# Reshaping a minibinder for a ribbon-helix-helix protein

Our target was a ribbon-helix-helix (RHH) domain-containing protein from an unclassified Symploca, or possibly one domain of it: MPRKKTDRLNITIDQTLKRQFDAICALKGLKMSETTQMIIRQWVEENAPPGLLGETEKQKPPSPEKKKGGKE

We began with this 74-residue minibinder: MRALIRSTKRNFRRIARENPGASPDELVMAGWFNRTIAVVLLRILGDEEGAREARREFARLIREVVEERRRRNQ

Predicted complex (target, then binder):
């Protein structure tokens, strides 16, 4: 049983954006991983229903549930 | 910093182009994610005006991309 999967973030990103991201992290003394988590967290907070504290599931396009409820 | 807004917009447009089967709702979510990238990074840089501009720019861009996809799927 493979340990997928998707505990890791595996994305493709515009090259210039990645270089900008790297440079900003270096300028501010932040780790890229921590900053990525901050971005995901803010996106989750904007879209999660009240009371849900789930973590973003490594999807590039965040999507609301068809059944509503933000991430669910 | 407008270069950051430009890069995140380009990244969103690339995602839309590379995923012709993505639904309008999936494109909205991709746009919101790229908007969040821009907003968070601009705030880290202390550029609150840039963050507000990013939100306006992405609101417009997301509408354009989603409307185009809806027309093509109609």
């Amino acid at each position: 049983m493979p340990r997928k999967k998707t505990d890791r973030l595996n994305i493709t990103i515009d090259q210039t954006l990645k270089r900008q991201f790297d440079a900003i992290c270096a300028l501010k003394g932040l780790k890229m991983s921590e900053t990525t988590q901050m971005i995901i967290r803010q996106w989750v907070e904007e879209n999660a229903p009240p009371g849900l504290l789930g973590e973003t599931e490594k999807q590039k396009p965040p999507s609301p549930e068809k059944k509503k409820g933000g991430k669910e | 910093m407008r270069a950051l807004i430009r890069s995140t917009k380009r990244n969103f447009r690339r995602i839309a182009r590379e995923n012709p089967g993505a639904s309008p709702d999936e494109l909205v979510m991709a746009g919101w994610f790229n908007r969040t990238i821009a907003v968070v990074l601009l705030r880290i840089l202390g550029d609150e005006e840039g963050a507000r501009e990013a939100r306006r720019e992405f609101a417009r861009l997301i509408r354009e991309v989603v409307e185009e996809r809806r027309r093509r799927n109609q």

At the site, binder helix 1 ran past the target's T12, D14, L17 and Q20. Helix 2 covered a largely hydrophobic target surface including F21, I24, I39 and W43. Every structure and binding outcome here came from computation, not measurement. In each round, a script made one swap in the template, the best design so far.

## Round 1: R72A

We started in binder helix 3, where R72 had no lasting contact with the target. For the R72A variant, predicted affinity stayed about level, and we kept the template. Alanine found no partner either, suggesting that this position lay outside the interface.

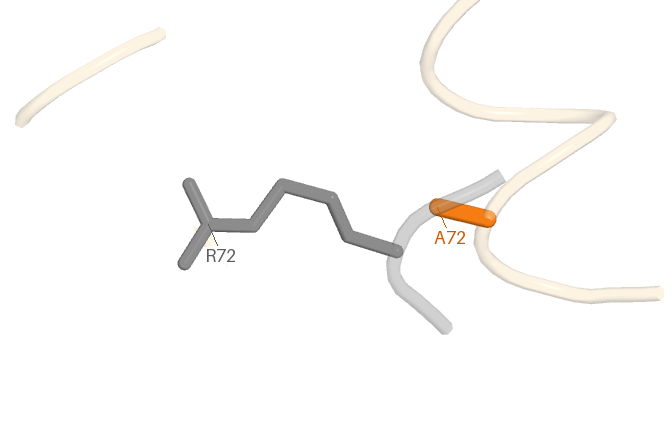
R72A, with the old side chain gray and the new one orange; target residues, blue in other close-ups, are too distant to appear. The close-ups each come from a single predicted structure, whose polar contacts are dashed; the text goes by what most predictions agree on, which may be fewer bonds.

## Round 2: I44E

In helix 2, I44 rested against the target's K28 and L30. In the I44E variant, modelled recognition of the target was poorer. Glutamate still touched L30 and its backbone hydrogen-bonded to K28, while the binder shifted and its L4 met target I24. No salt bridge appeared, so the charge probably offered little to replace isoleucine's hydrophobic packing.

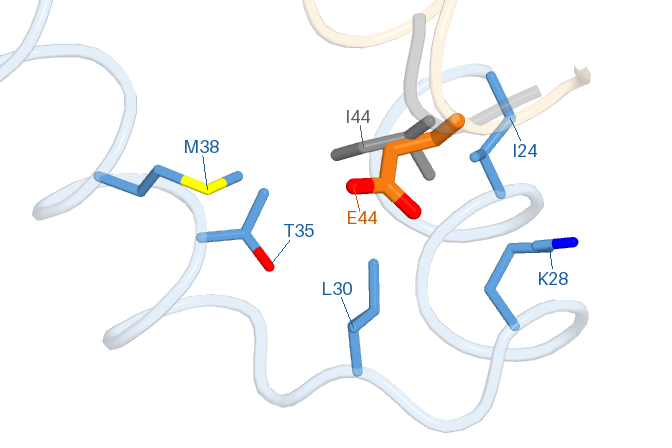
I44E beside target K28 and L30.

## Round 3: R14N

In helix 1, R14 hydrogen-bonded to the backbone of target T12. When we introduced R14N, we saw steady predicted binding, and the template stood. The binder moved, and the shorter asparagine only grazed target D14. Apparently the bond to T12 was dispensable.

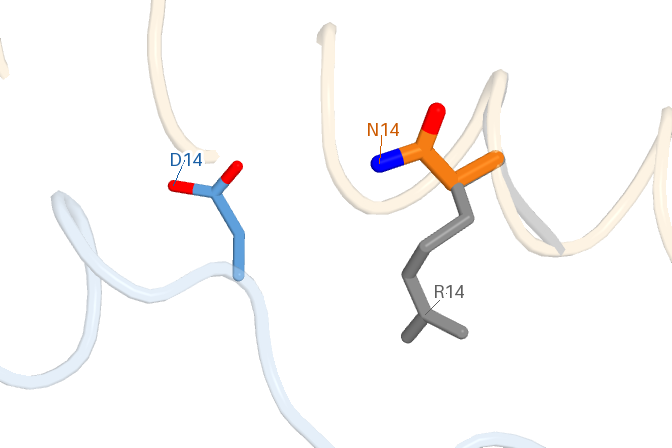
R14N near target D14, with the old binder laid onto the new pose.

## Round 4: L45P

L45, in helix 2, leaned on target I24. For the L45P variant, computed affinity fell sharply. The binder could no longer be placed reliably. Proline tends to disrupt helices, though losing leucine's hydrophobic contact may have been damaging in itself.

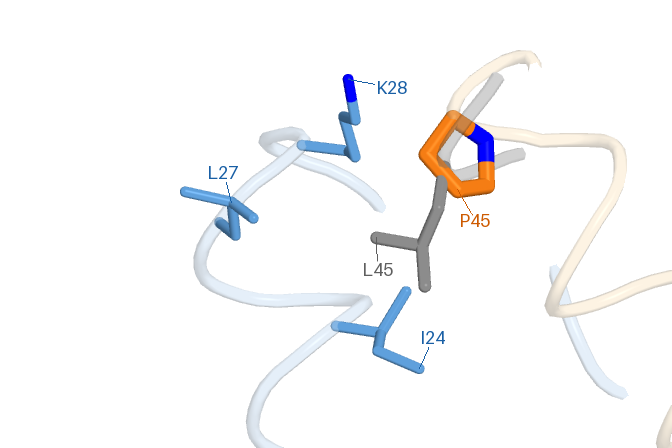
L45P laid onto the template's pose, near target I24, L27 and K28.

## Round 5: L45N

The same leucine, target I24's partner, next became asparagine. In the L45N variant, predicted recognition was far poorer, and again no trustworthy pose emerged. Asparagine is close to leucine in size but polar, so both swaps pointed to a need for a hydrophobic side chain suited to a helix.

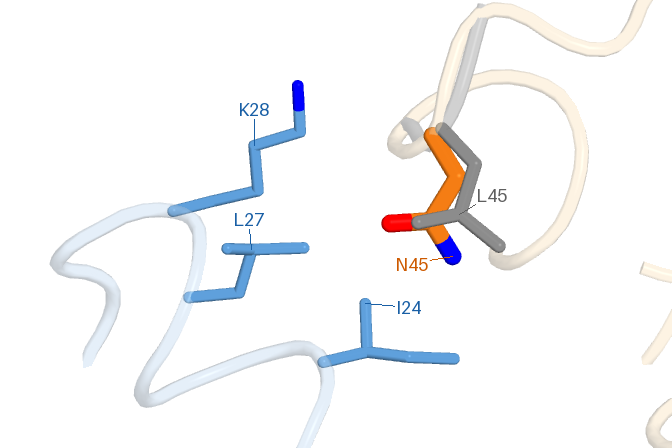
L45N laid onto the template's pose, near target I24, L27 and K28.

## Round 6: S7A

Back in helix 1, S7 touched target L17 and hydrogen-bonded to Q20. With S7A, we saw looser binding in the prediction. Alanine kept the L17 contact but lost the bond to Q20, which suggested that serine's small hydroxyl was doing useful work.

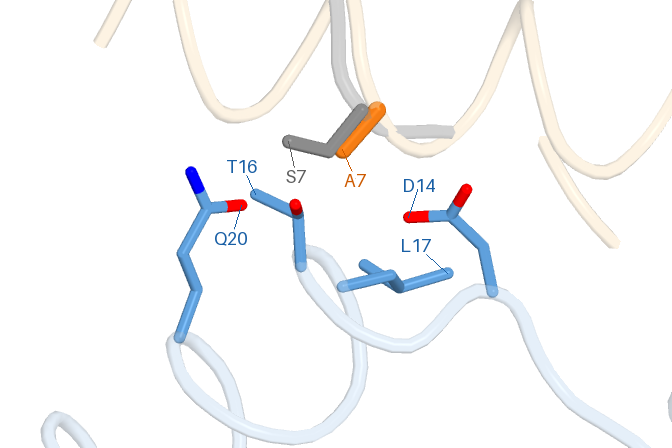
S7A beside target L17 and Q20.

## Round 7: F33Y

F33, in helix 2, nestled among the target's I39, I40 and W43. For the F33Y variant, expected affinity dropped steeply, leaving no dependable pose to inspect. Tyrosine adds only a hydroxyl, but burying one without a hydrogen-bond partner is costly, and this hydrophobic patch may have offered neither partner nor room.

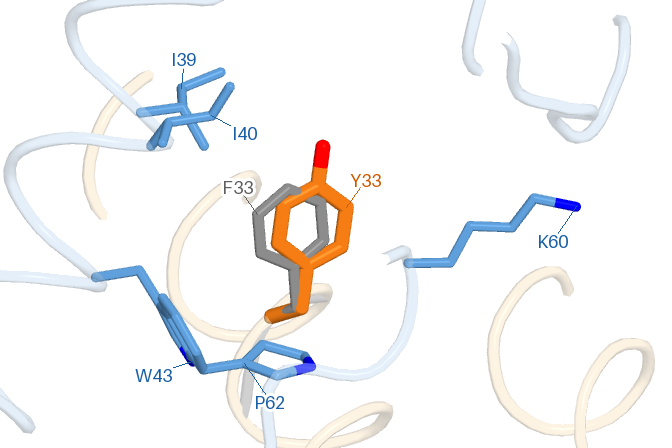
F33Y laid onto the template's pose, among target I39, I40 and W43.

## Round 8: N34T

Its neighbour N34 only brushed target L17. In the N34T variant, modelled recognition was much poorer, and the binder's placement became uncertain. So faint a contact did not explain so large a loss.

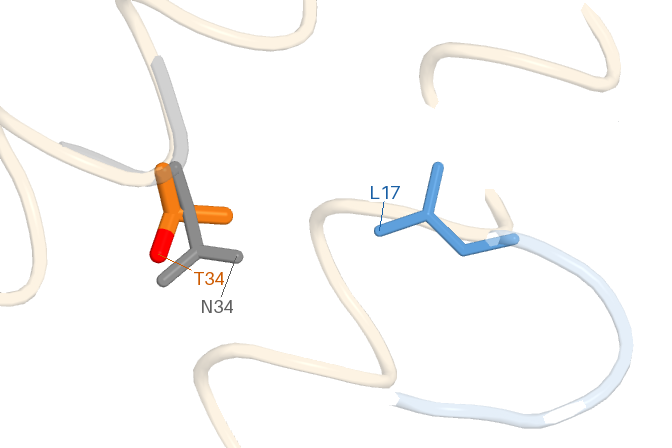
N34T laid onto the template's pose, near target L17.

## Round 9: N34L

That same asparagine, at the fringe of target L17, then became leucine. With N34L, we saw far looser predicted binding and no reliable pose. Leucine favors helices more than threonine does, yet neither served. Perhaps asparagine's amide supported the binder's own fold.

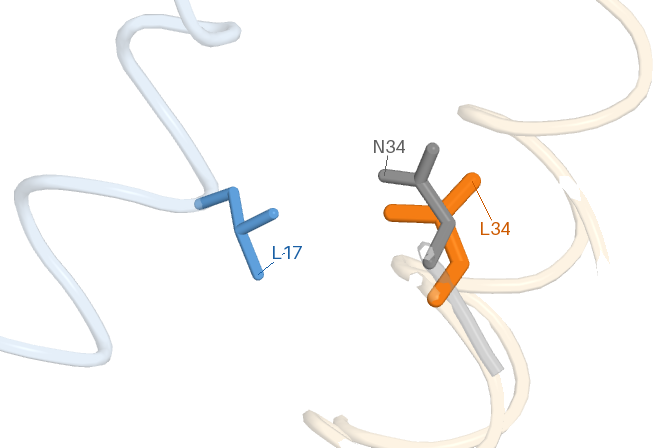
N34L near target L17.

## Round 10: M29Y

M29, in helix 2, lay against the target's W43 and P64. For the M29Y variant, predicted affinity rose, and it became the template. Tyrosine packed against target W43 and N47, and its backbone hydrogen-bonded to W43. A broad, rigid ring plausibly suited the tryptophan better than flexible methionine had.

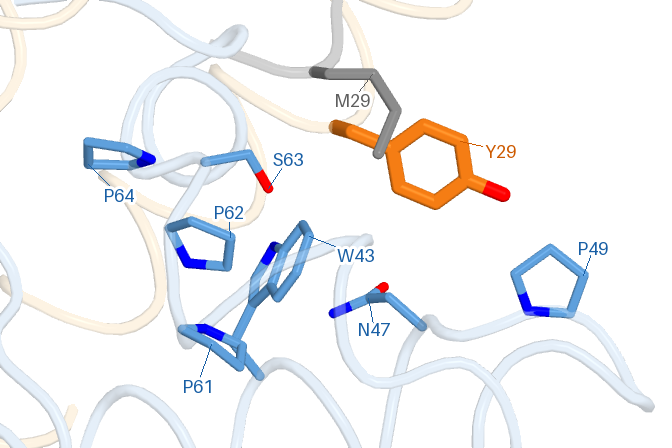
M29Y beside target W43, N47 and P64.

## Round 11: S7R

In this template, S7 touched target T16 and L17 and still bonded to Q20. In the S7R variant, computed recognition was far poorer, with no convincing pose. Arginine can donate hydrogen bonds, but it was probably too bulky for the space serine occupied.

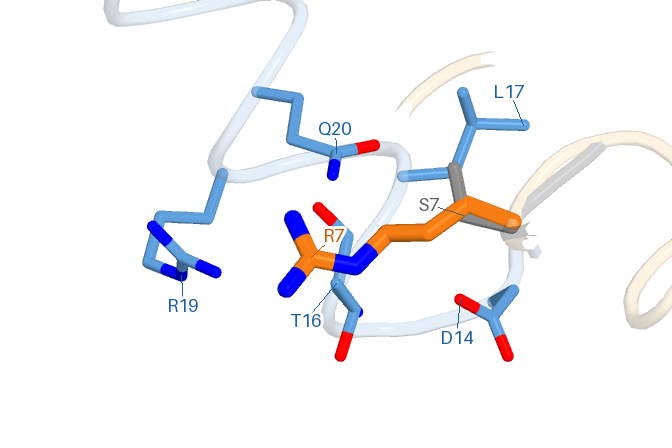
S7R laid onto the template's pose, near target T16, L17 and Q20.

## Round 12: L4Y

A turn away in helix 1, L4 sat against target Q20 and I24. When we introduced L4Y, we saw much looser modelled binding. The complex was too uncertain to read, but the larger ring may have crowded a spot that fitted leucine.

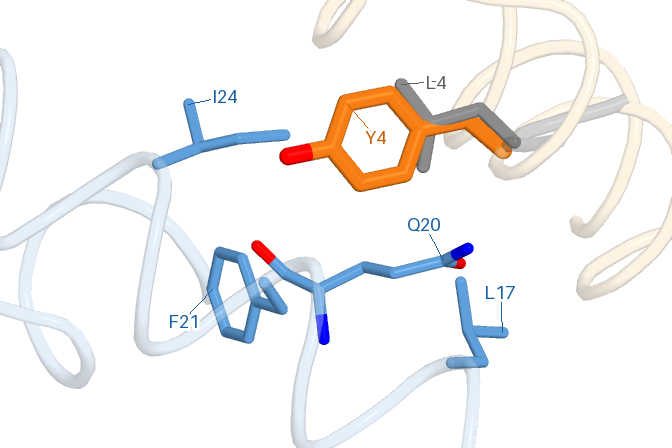
L4Y laid onto the template's pose, near target Q20, F21 and I24.

## Round 13: Y29K

Binder Y29 contacted target W43 and N47, with a backbone bond to W43. For the Y29K variant, expected affinity fell, so tyrosine stayed. In a shifted pose, lysine kept the backbone bond but lost the packing. That suggested the ring itself mattered to tyrosine's advantage.

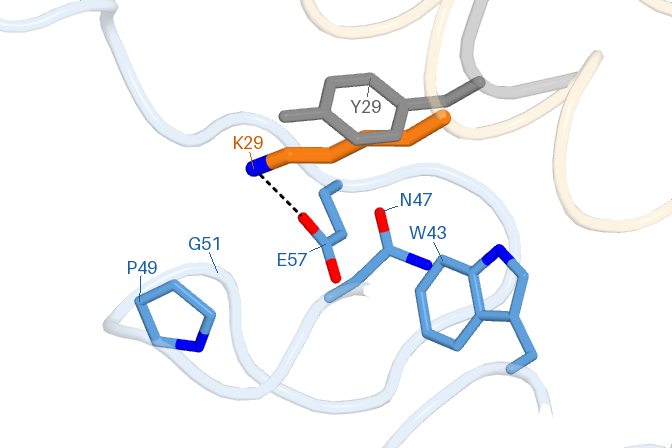
Y29K beside target W43 and N47.

## Round 14: R10Q

R10, in helix 1, formed a salt bridge with target D14 and a hydrogen bond to T16. In the R10Q variant, predicted recognition was far poorer. Glutamine held no stable contact, the pose changed, and binder I37 lost touch with target L17. Arginine's charge and reach probably helped position the whole binder.

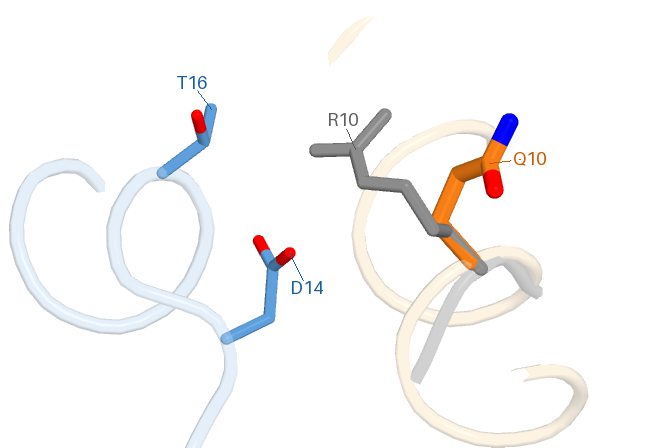
R10Q near target D14 and T16.

## Round 15: L41Y

L41, in helix 2, pressed against the target's F21 and I24. With L41Y, we saw far looser computed binding, and no pose could be trusted. Tyrosine's bulk and polar tip were likely a poor match for this nonpolar surface.

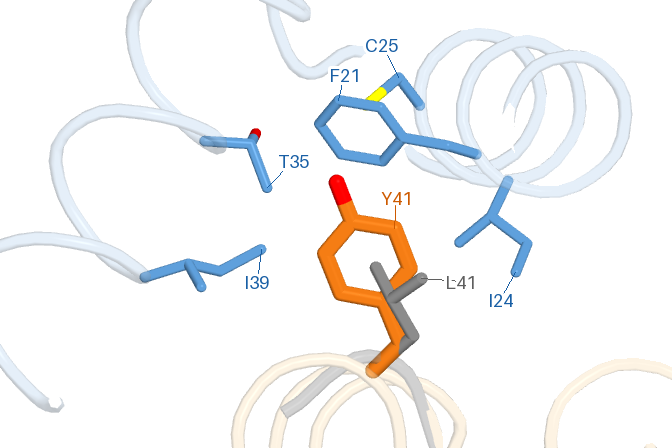
L41Y laid onto the template's pose, near target F21 and I24.

## Round 16: W32R

W32, also in helix 2, rested on target N47. For the W32R variant, modelled affinity rose, and the swap joined M29Y in the template. Arginine hydrogen-bonded to N47, while binder T36 picked up packing against target I39. A flexible hydrogen-bond donor seemed to suit this polar edge better than a large ring.

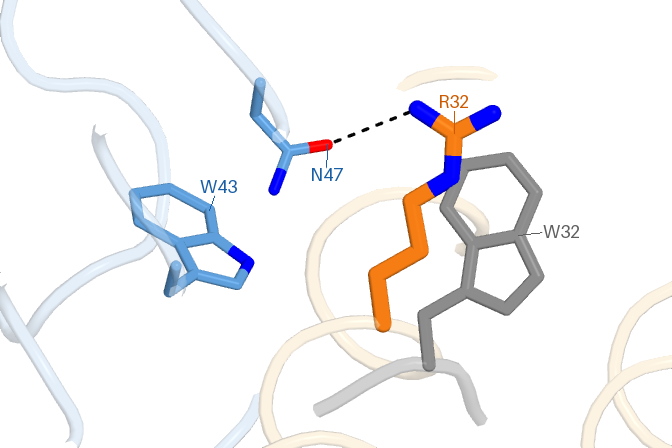
W32R beside target W43 and N47.

## Round 17: R55H

In helix 3, R55 only skimmed target Q42 and E46. In the R55H variant, predicted recognition was better, and we carried it forward. Histidine made no persistent target contact, the binder shifted, and its A3 lost a backbone bond to target Q20. Those contacts left the gain unexplained.

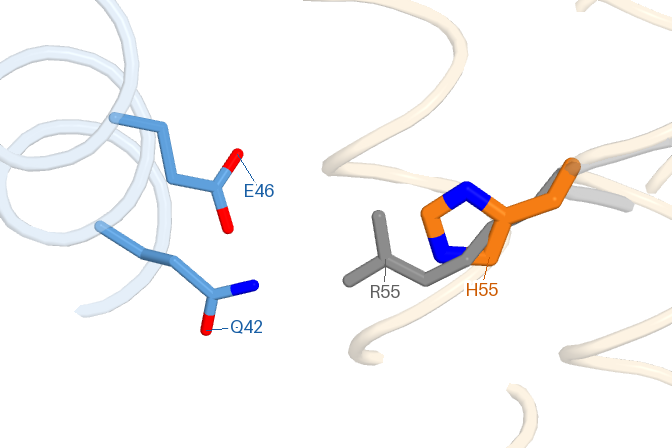
R55H near target Q42 and E46.

## Round 18: N19P

N19 lay in a binder loop, without a regular partner on the target. When we introduced N19P, expected binding held steady, so the template was unchanged. The pose moved, but proline did not engage the target either. The loop presumably accommodated its constrained backbone.

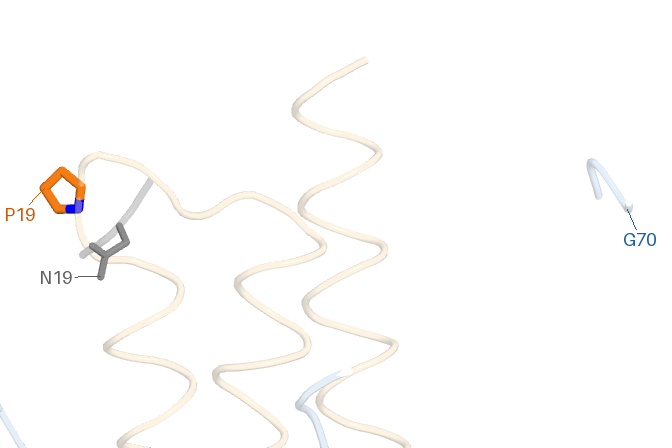
N19P near target G70.

## Round 19: S7T

We returned to binder S7, touching target L17 and bonded to Q20. For the S7T variant, predicted affinity stayed about level, and we kept serine. In an adjusted pose, threonine preserved the bond and packed against target T16, L17 and Q20. Alongside alanine and arginine, this suggested that the position called for a small side chain with a hydroxyl.

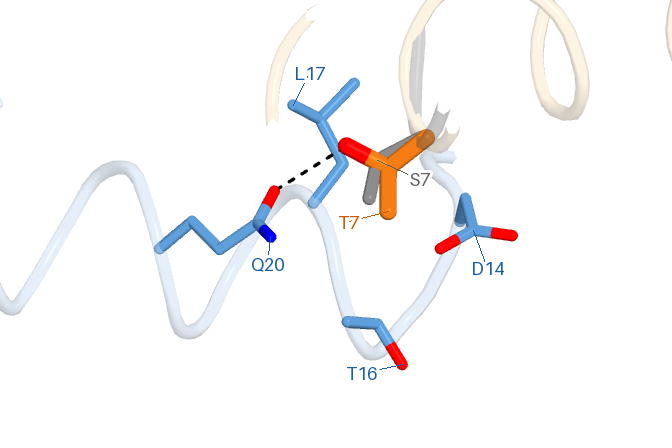
S7T beside target T16, L17 and Q20.

## M29Y/W32R/R55H

The best design overall carried M29Y/W32R/R55H and was predicted, in a confidently modelled complex, to bind far better than the start: MRALIRSTKRNFRRIARENPGASPDELVYAGRFNRTIAVVLLRILGDEEGAREAHREFARLIREVVEERRRRNQ

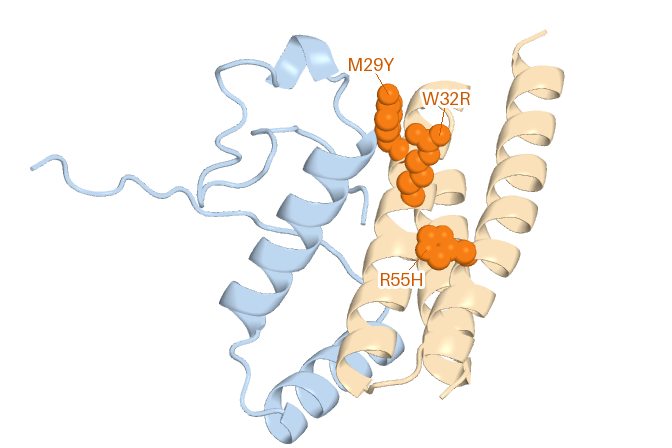
The final complex, with the target pale blue, the binder pale orange and the M29Y/W32R/R55H side chains as orange spheres.

So what did this target want? The predictions favored a closely fitted hydrophobic face: binder F33 against target I39, I40 and W43, leucines 4, 41 and 45 around target I24, and I44 against target K28 and L30.

Around that face, they favored a long, positive side chain at binder position 10 for target D14, and a small hydroxyl-bearing one at 7 for Q20. Tyrosine at 29 suited target W43, and arginine at 32 suited N47. Asparagine at 34 and histidine at 55 were preferred for reasons the contacts did not reveal, while positions 14, 19 and 72 each tolerated the one swap tried.

The predictions argued against adding charge, polar groups or proline to the hydrophobic face, putting bulky residues at 4, 7 or 41, and giving up the salt bridge to target D14.